The binder covers a patch of a ChrR-like cupin domain-containing protein from Xaviernesmea oryzae, where loops border strands rich in hydrophobic side chains. It is a 126-residue nanobody, with residues numbered sequentially along each chain rather than by an antibody scheme. All structures and binding changes here are computed, not measured.

The target: MIHQQNLARQWKQTPYPGVAVAILAAYEEGGTQALLHFEAGARLPAHRHPGWESIYILEGSLEINGLIVLQGDHVLLPAGEVHEVVARETCIYMALSQRSGVDIMDDA

The starting binder: DVQLVESGGGLVQAGGSLRLSCAASGFTFSKSDMYWGRQAPGKGREWVSGISATNNFPAYASSVKGRFTISRDNAKNTLYLQMNNLKPEDTALYYCVKAARANIYFPEGLSEGDYWGQGTQVTVSS

The two are predicted to dock like this:
Amino acid sequence: MIHQQNLARQWKQTPYPGVAVAILAAYEEGGTQALLHFEAGARLPAHRHPGWESIYILEGSLEINGLIVLQGDHVLLPAGEVHEVVARETCIYMALSQRSGVDIMDDA
Amino acid sequence: DVQLVESGGGLVQAGGSLRLSCAASGFTFSKSDMYWGRQAPGKGREWVSGISATNNFPAYASSVKGRFTISRDNAKNTLYLQMNNLKPEDTALYYCVKAARANIYFPEGLSEGDYWGQGTQVTVSS
């Protein structure tokens, strides 16, 4: 059993302005469970994962490939599906990824 | 064909400084996340510092933050680690590491499938 208390959670900045991450757990085979904190206006470029990714919105809302995803919503991204992420308002979401790593799309 | 050649290690007294270099070839250096790892005698491999391809974003293990500075020169395909105020616990074999894949989070850690150099020894005497 692994227990991470909310008040003790370690947030780290990412290379993307306004995007922070907190790692909740890592799978033996290299996938992760993480929380993402996006400031309003923050984004991730178009990218794809080698495995599936599950996204659950905990606070605010998130735009994924132009679809507005609301608090309490869940999105499953199949392996290899290219997606771009934009927060129009402050957003916290949980991301479960099957496998580590991404391909960043330069000219997508 | 990934090649990572570390240099700049040596023996130094506590409080001293060293600058490590890593000459990289066999991949597009400017598009790769790069790390320094280390392994002290009798211990496992430890992530020390990383620098992202995106925006040259640096990250440090808490044990070295404020003392070590990672940098890269994409024109020379070279990764650097400036180590200041060295301590005996910094004694280790230091490795240049190329990430196998980008990570959107830019991990503070090492992954299976990463490419490791042969290492350069750093020894800090008291």
């Amino acid at each position: 059993m692994i227990h991470q208390q909310n008040l003790a959670r370690q947030w780290k900045q990412t290379p993307y302005p306004g995007v922070a991450v907190a790692i909740l757990a890592a799978y033996e085979e290299g996938g992760t469970q993480a929380l993402l904190h996006f400031e309003a206006g923050a984004r991730l470029p178009a990218h794809r994962h080698p495995g599936w990714e599950s996204i659950y919105i905990l606070e605010g809302s998130l735009e994924i490939n132009g679809l507005i995803v609301l608090q309490g919503d869940h999105v499953l991204l199949p392996a290899g599906e290219v997606h771009e992420v934009v927060a129009r308002e402050t957003c916290i979401y949980m991301a479960l990824s099957q496998r580590s790593g991404v391909d960043i799309m330069d000219d997508a | 064909d990934v090649q990572l050649v570390e240099s700049g290690g040596g023996l130094v007294q506590a409080g001293g400084s060293l600058r490590l270099s890593c000459a990289a070839s066999g991949f597009t250096f400017s598009k790769s996340d790069m790390y320094w790892g280390r392994q002290a005698p009798g211990k496992g491999r430890e992530w020390v510092s990383g620098i992202s391809a995106t925006n040259n974003f640096p990250a440090y293990a808490s044990s070295v933050k404020g003392r070590f500075t990672i940098s890269r020169d994409n024109a020379k395909n070279t990764l650097y680690l400036q180590m200041n105020n060295l301590k005996p616990e910094d004694t280790a074999l230091y490795y240049c590491v190329k990430a196998a894949r980008a990570n959107i989070y830019f991990p503070e850690g090492l992954s299976e499938g990463d490419y490791w150099g042969q290492g350069t020894q750093v020894t800090v005497s008291s």

Each candidate carries mutations in the binder and is compared with the baseline, the best design so far.

What's the verdict on S52R with F57L? In the binder's CDR2, Ser52 rests on target Pro15, and Phe57 lies along target Gln13, Thr14 and Pro15. Unfavourable, with weaker predicted binding. No reliable pose emerges. Adding a charge and removing a ring may both disturb the fit to this loop, but their effects cannot be separated.

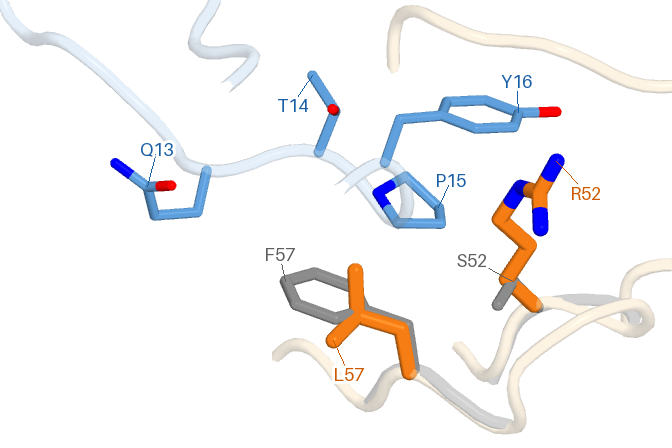
S52R and F57L on the baseline pose near target Gln13 to Tyr16, with old side chains gray, new ones orange and target residues blue. The close-ups each come from a single predicted structure, whose polar contacts are dashed; the discussion ignores those that don't recur across predictions.

What's the predicted effect of F57Q with F106Y? Both binder phenylalanines touch target Pro15, Phe57 from CDR2 and Phe106 from CDR3. Negative. The candidate's placement is uncertain. Both mutations add polarity, which may suit the nonpolar proline ring poorly.

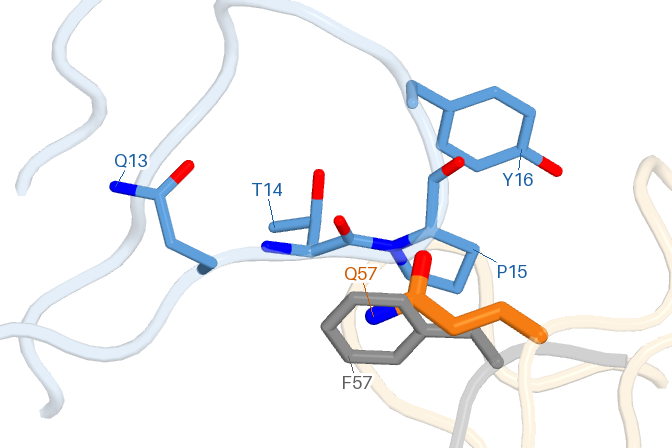
F57Q beside target Gln13, Thr14, Pro15 and Tyr16.

True or false: K31R with R101P would boost predicted affinity. The binder's Lys31, in CDR1, forms a salt bridge with target Asp106, while its Arg101, in CDR3, lies against target Pro50 and Gly101. False; predicted affinity goes down. There is no dependable pose to inspect. Arginine preserves the charge at 31, so the backbone constraint of proline is the likelier, though unproven, cause.

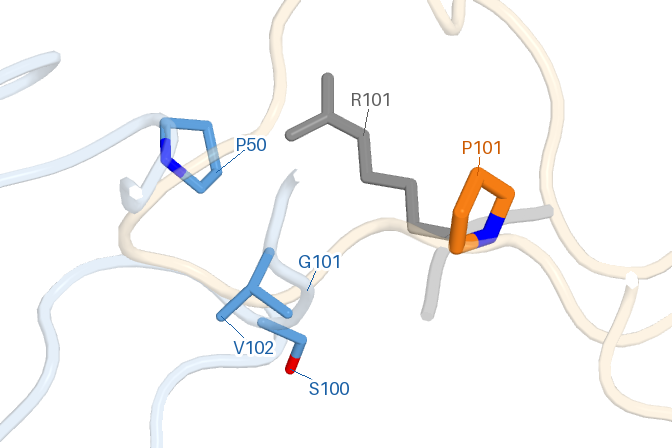
R101P on the baseline pose near target Pro50 and Ser100 to Val102.

How do I104V and F106P fare together? The binder's Ile104 nestles among target Tyr16, Leu44, His47, Val102 and Ile104, and its Phe106 meets target Pro15. Very unfavourably, with much weaker predicted binding. The complex is left unresolved. Valine may underfill the pocket, and proline may bend CDR3 out of shape.

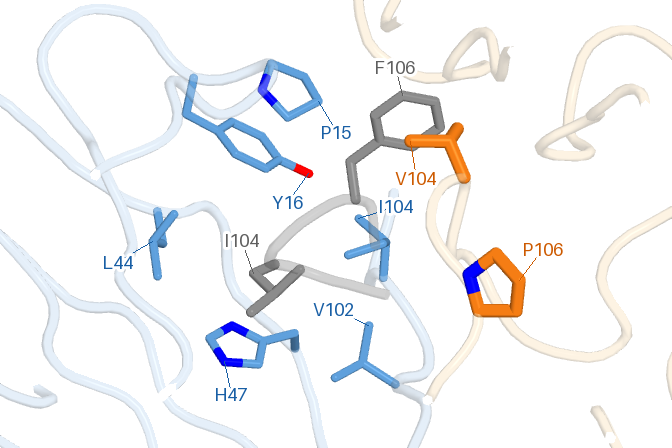
I104V and F106P on the baseline pose among target Pro15, Tyr16, Leu44, His47, Val102 and Ile104.

What does Y105N do to predicted binding? Tyr105, in the binder's CDR3, sits on the target's strand residues Val21 and Leu36. The effect is negative. No convincing pose is found. Small, polar asparagine probably cannot cover these hydrophobic side chains as the ring does.

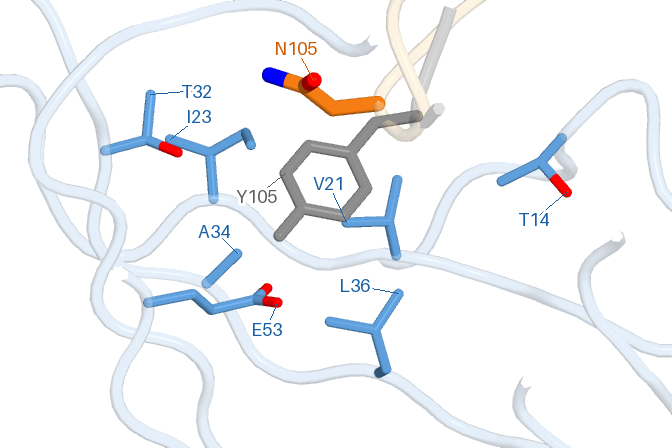
Y105N near target Val21, Ile23, Thr32, Ala34 and Leu36.

True or false: S52E with T54I would raise predicted affinity. Binder Ser52 touches target Pro15, and its CDR2 neighbour Thr54 touches target Pro15 and Tyr16. False; predicted affinity falls. The binder's position is again unclear. A charge beside the proline may be costly, though the isoleucine could also contribute.

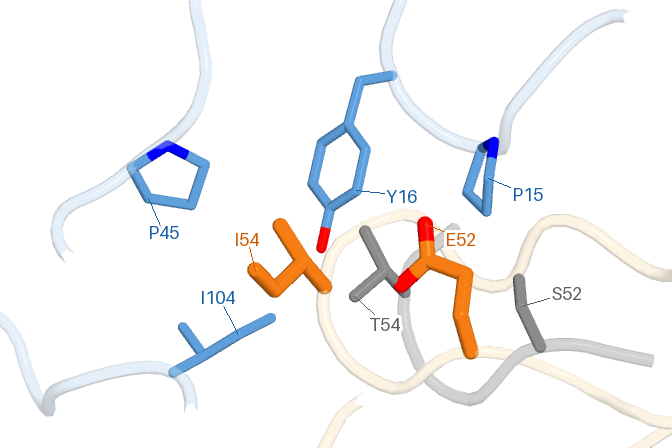
S52E and T54I near target Pro15 and Tyr16.

What's the verdict on S52K alone? It replaces the small binder serine lying against target Pro15. Unfavourable: predicted binding weakens. This candidate also lacks a trustworthy pose. Together with the arginine and glutamate candidates, it suggests that a long, charged side chain suits this spot poorly.

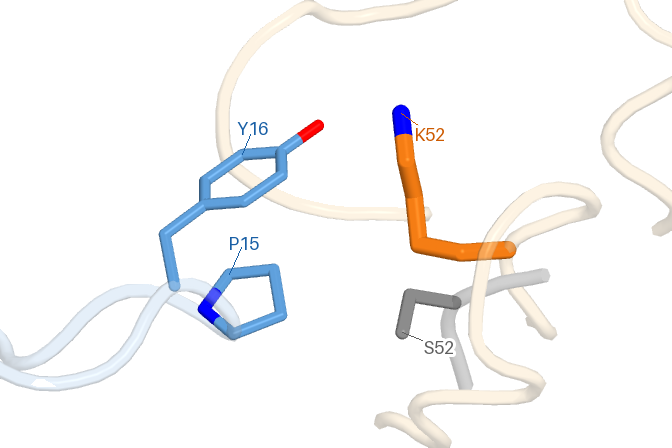
S52K beside target Pro15 and Tyr16.

What's the predicted effect of S52Y? The same binder serine, next to target Pro15, now becomes aromatic. Strongly positive, and this candidate becomes the baseline. Tyr52 keeps the Pro15 contact, and since aromatic rings stack well on proline, it plausibly offers a better surface.

The interface also shifts elsewhere. The binder's framework Tyr60 gains a backbone hydrogen bond to target Lys12, and its Tyr105 now touches target Ile23 and hydrogen-bonds to target Thr32. Binder Lys31 loses its salt bridge, and binder Asn55 its hydrogen bond to the target's Pro15 backbone, so neither link appears essential.

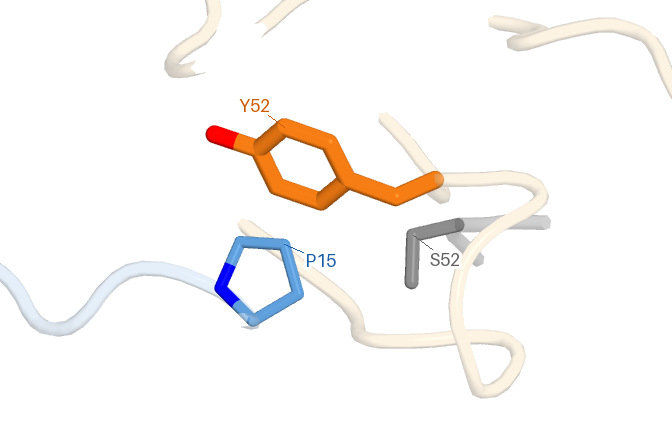
S52Y beside target Pro15.

True or false: A102P would strengthen predicted binding. The binder's Ala102, in CDR3, makes a backbone-to-backbone hydrogen bond with target Val102 and touches target Ile104. False; predicted affinity drops sharply. No credible pose remains. Proline has no amide hydrogen and restricts the backbone, so it probably disrupts this close pairing.

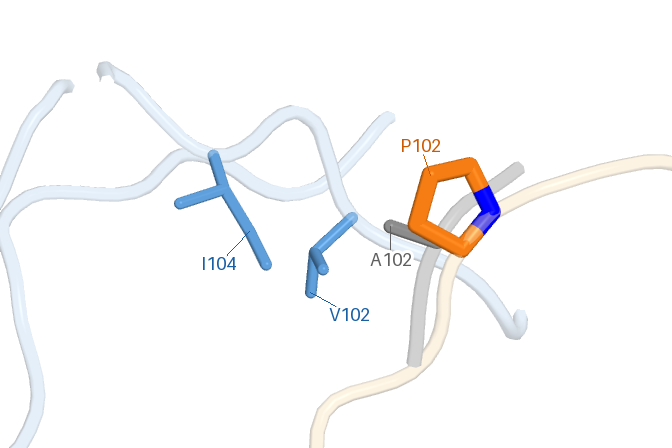
A102P near target Val102 and Ile104.

What's the verdict on Y105W with F106Y? Binder Tyr105 covers target Val21, Ile23, Thr32, Ala34 and Leu36 and hydrogen-bonds to Thr32, while binder Phe106 only grazes target Ile23. Very unfavourable, with far weaker predicted binding.

Trp105 contacts target Ala34, Leu36 and Ala95, giving up Val21, Ile23 and the Thr32 bond. Tyr106 meets target Lys12 and Ile23. Binder Asn55 regains its hydrogen bond, but binder Tyr60 loses its own. Tryptophan may be too bulky to sit as tyrosine does, although neither mutation is tested alone.

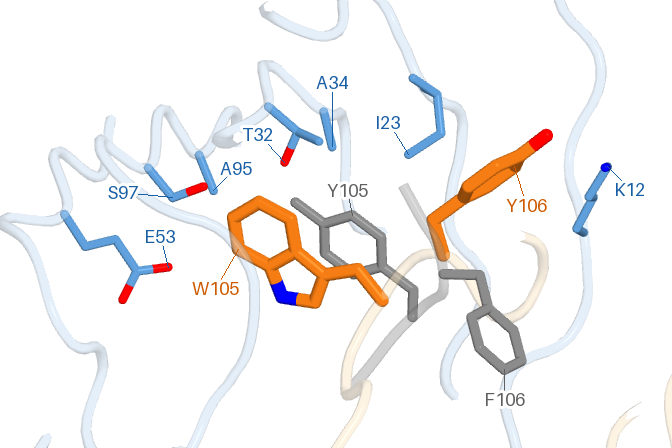
Y105W and F106Y near target Lys12, Ile23, Thr32, Ala34 and Ala95.

What effect are P107T and E112D predicted to have? In the binder's CDR3, Pro107 brushes target Ile23, Ala26, Thr32 and Ser100, and Glu112 forms a salt bridge with target Arg99. A strongly negative one.

Thr107 leans on target Ile23, while the shorter Asp112 holds no lasting contact. Binder Tyr105 picks up target His49, Glu53 and Ala95, but the binder loses its Tyr52 contact with target Pro15, its Phe57 contact with target Gln13 and its Tyr60 bond to target Lys12. Such widespread change suggests that the proline helps shape CDR3, though the lost salt bridge may matter too.

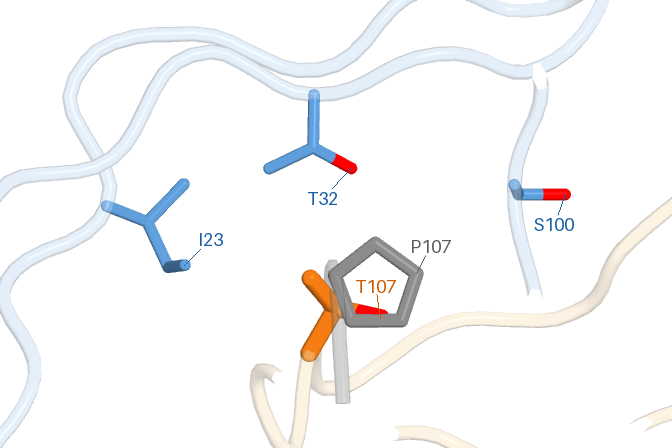
P107T near target Ile23, Thr32 and Ser100.

True or false: A53S with G109I would boost predicted affinity. Neither the binder's Ala53, in CDR2, nor its Gly109, in CDR3, touches the target consistently. True, predicted affinity goes up, and both mutations enter the baseline.

Ser53 still makes no stable contact, but Ile109 settles on target Ala26 and Tyr27. Binder Glu112 now lies against target Glu28 and forms a backbone-to-backbone hydrogen bond with it, despite their like charges. The added hydrophobic contact is a plausible explanation, but the gain belongs to the pair.

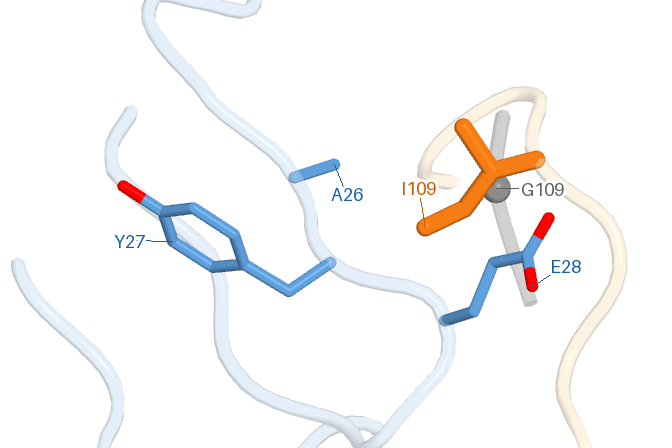
G109I beside target Ala26, Tyr27 and Glu28.

What's the verdict on A102L? Binder Ala102 still pairs with the backbone of target Val102 and touches target Ile104. Very unfavourable: predicted binding is much weaker. The candidate finds no well-defined pose. Leucine retains the amide hydrogen that proline lacks, so crowding probably keeps the backbones apart.

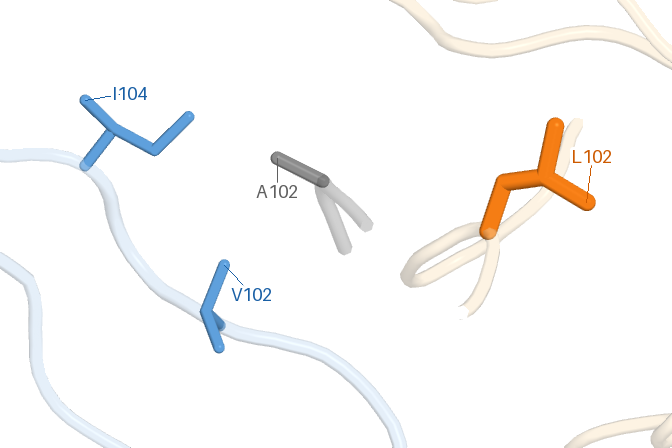
A102L on the baseline pose near target Val102 and Ile104.

What's the predicted effect of A102L combined with I104Q? Besides the backbone-paired alanine, this replaces binder Ile104, seated among target Tyr16, Leu44, His47 and Val102. Strongly negative.

The binder adopts a different pose, with no persistent contact from Leu102. Gln104 lies against target Thr32, Ser97, Ser100 and Gly101, hydrogen-bonding to target His49 and the backbone of target Arg99 and Gly101. These polar bonds apparently cannot replace the original fit. Because A102L alone is already very costly, the glutamine's share is unknown.

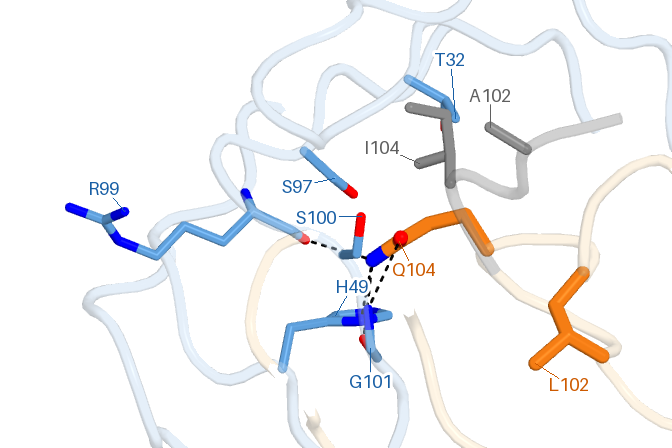
A102L and I104Q, with the old binder laid onto the new pose, near target Thr32, His49, Ser97 and Arg99 to Gly101.

True or false: T54M would increase predicted affinity. Binder Thr54 rests on target Pro15 and Tyr16. False; predicted affinity stays about level, and the baseline keeps threonine. Met54 touches the same residues, while binder Ala102 loses contact with target Ile104. The position seems to accept a longer side chain without benefiting from it.

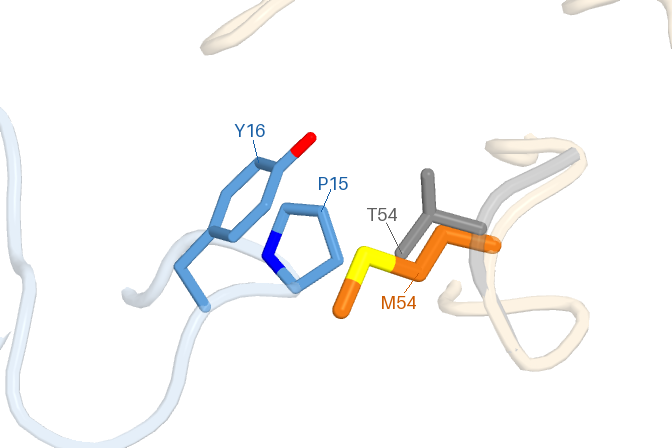
T54M beside target Pro15 and Tyr16.

What's the verdict on R101L with A102L? Binder Arg101 lies on target Pro50 and Gly101 and now forms a salt bridge with target Asp103, next to the binder's backbone-paired Ala102. Very unfavourable, with far weaker predicted binding. No pose can be trusted. Leucine cannot make the salt bridge, but A102L by itself could account for the decline.

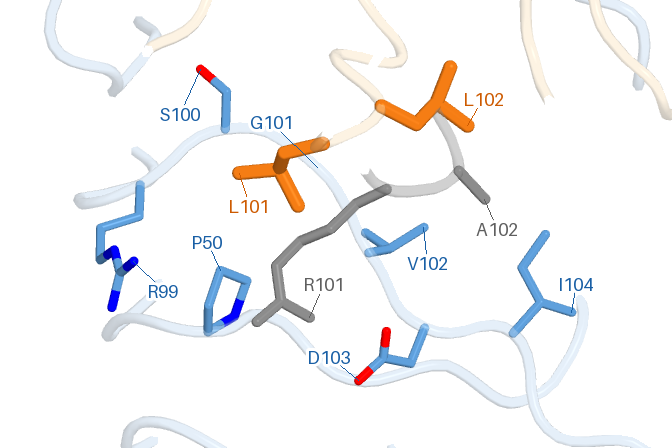
R101L and A102L on the baseline pose near target Pro50 and Arg99 to Ile104.

The best design overall carries S52Y, A53S and G109I. Its modelled interface is confident, and it is predicted to bind far better than the starting binder.

Its sequence: DVQLVESGGGLVQAGGSLRLSCAASGFTFSKSDMYWGRQAPGKGREWVSGIYSTNNFPAYASSVKGRFTISRDNAKNTLYLQMNNLKPEDTALYYCVKAARANIYFPEILSEGDYWGQGTQVTVSS

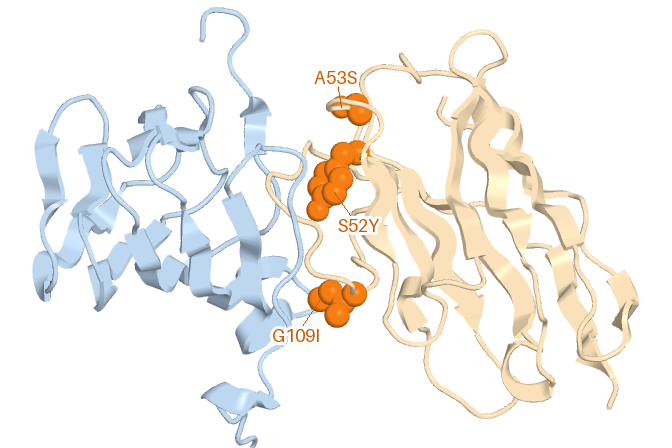
The final complex, with the target pale blue, the binder pale orange and side chains that differ from the start as orange spheres.

For this target, the predictions favour aromatic rings at binder positions 52 and 57 against the target's Pro15 loop, with threonine or methionine at 54. In CDR3, they favour a small alanine at 102 for backbone pairing with target Val102, and tyrosine at 105 over the target's hydrophobic strands. Evidence from paired mutations also supports isoleucine at 104 in the pocket by target Tyr16 and Leu44, proline at 107, and isoleucine at 109 on target Ala26 and Tyr27.

Salt bridges complete the modelled interface, joining binder Arg45, Arg101 and Glu108 to target Glu28, Asp103 and Lys12 respectively, though none is tested in isolation. The predictions argue against long, charged side chains at binder position 52, proline or bulk at 102, and a small polar residue at 105.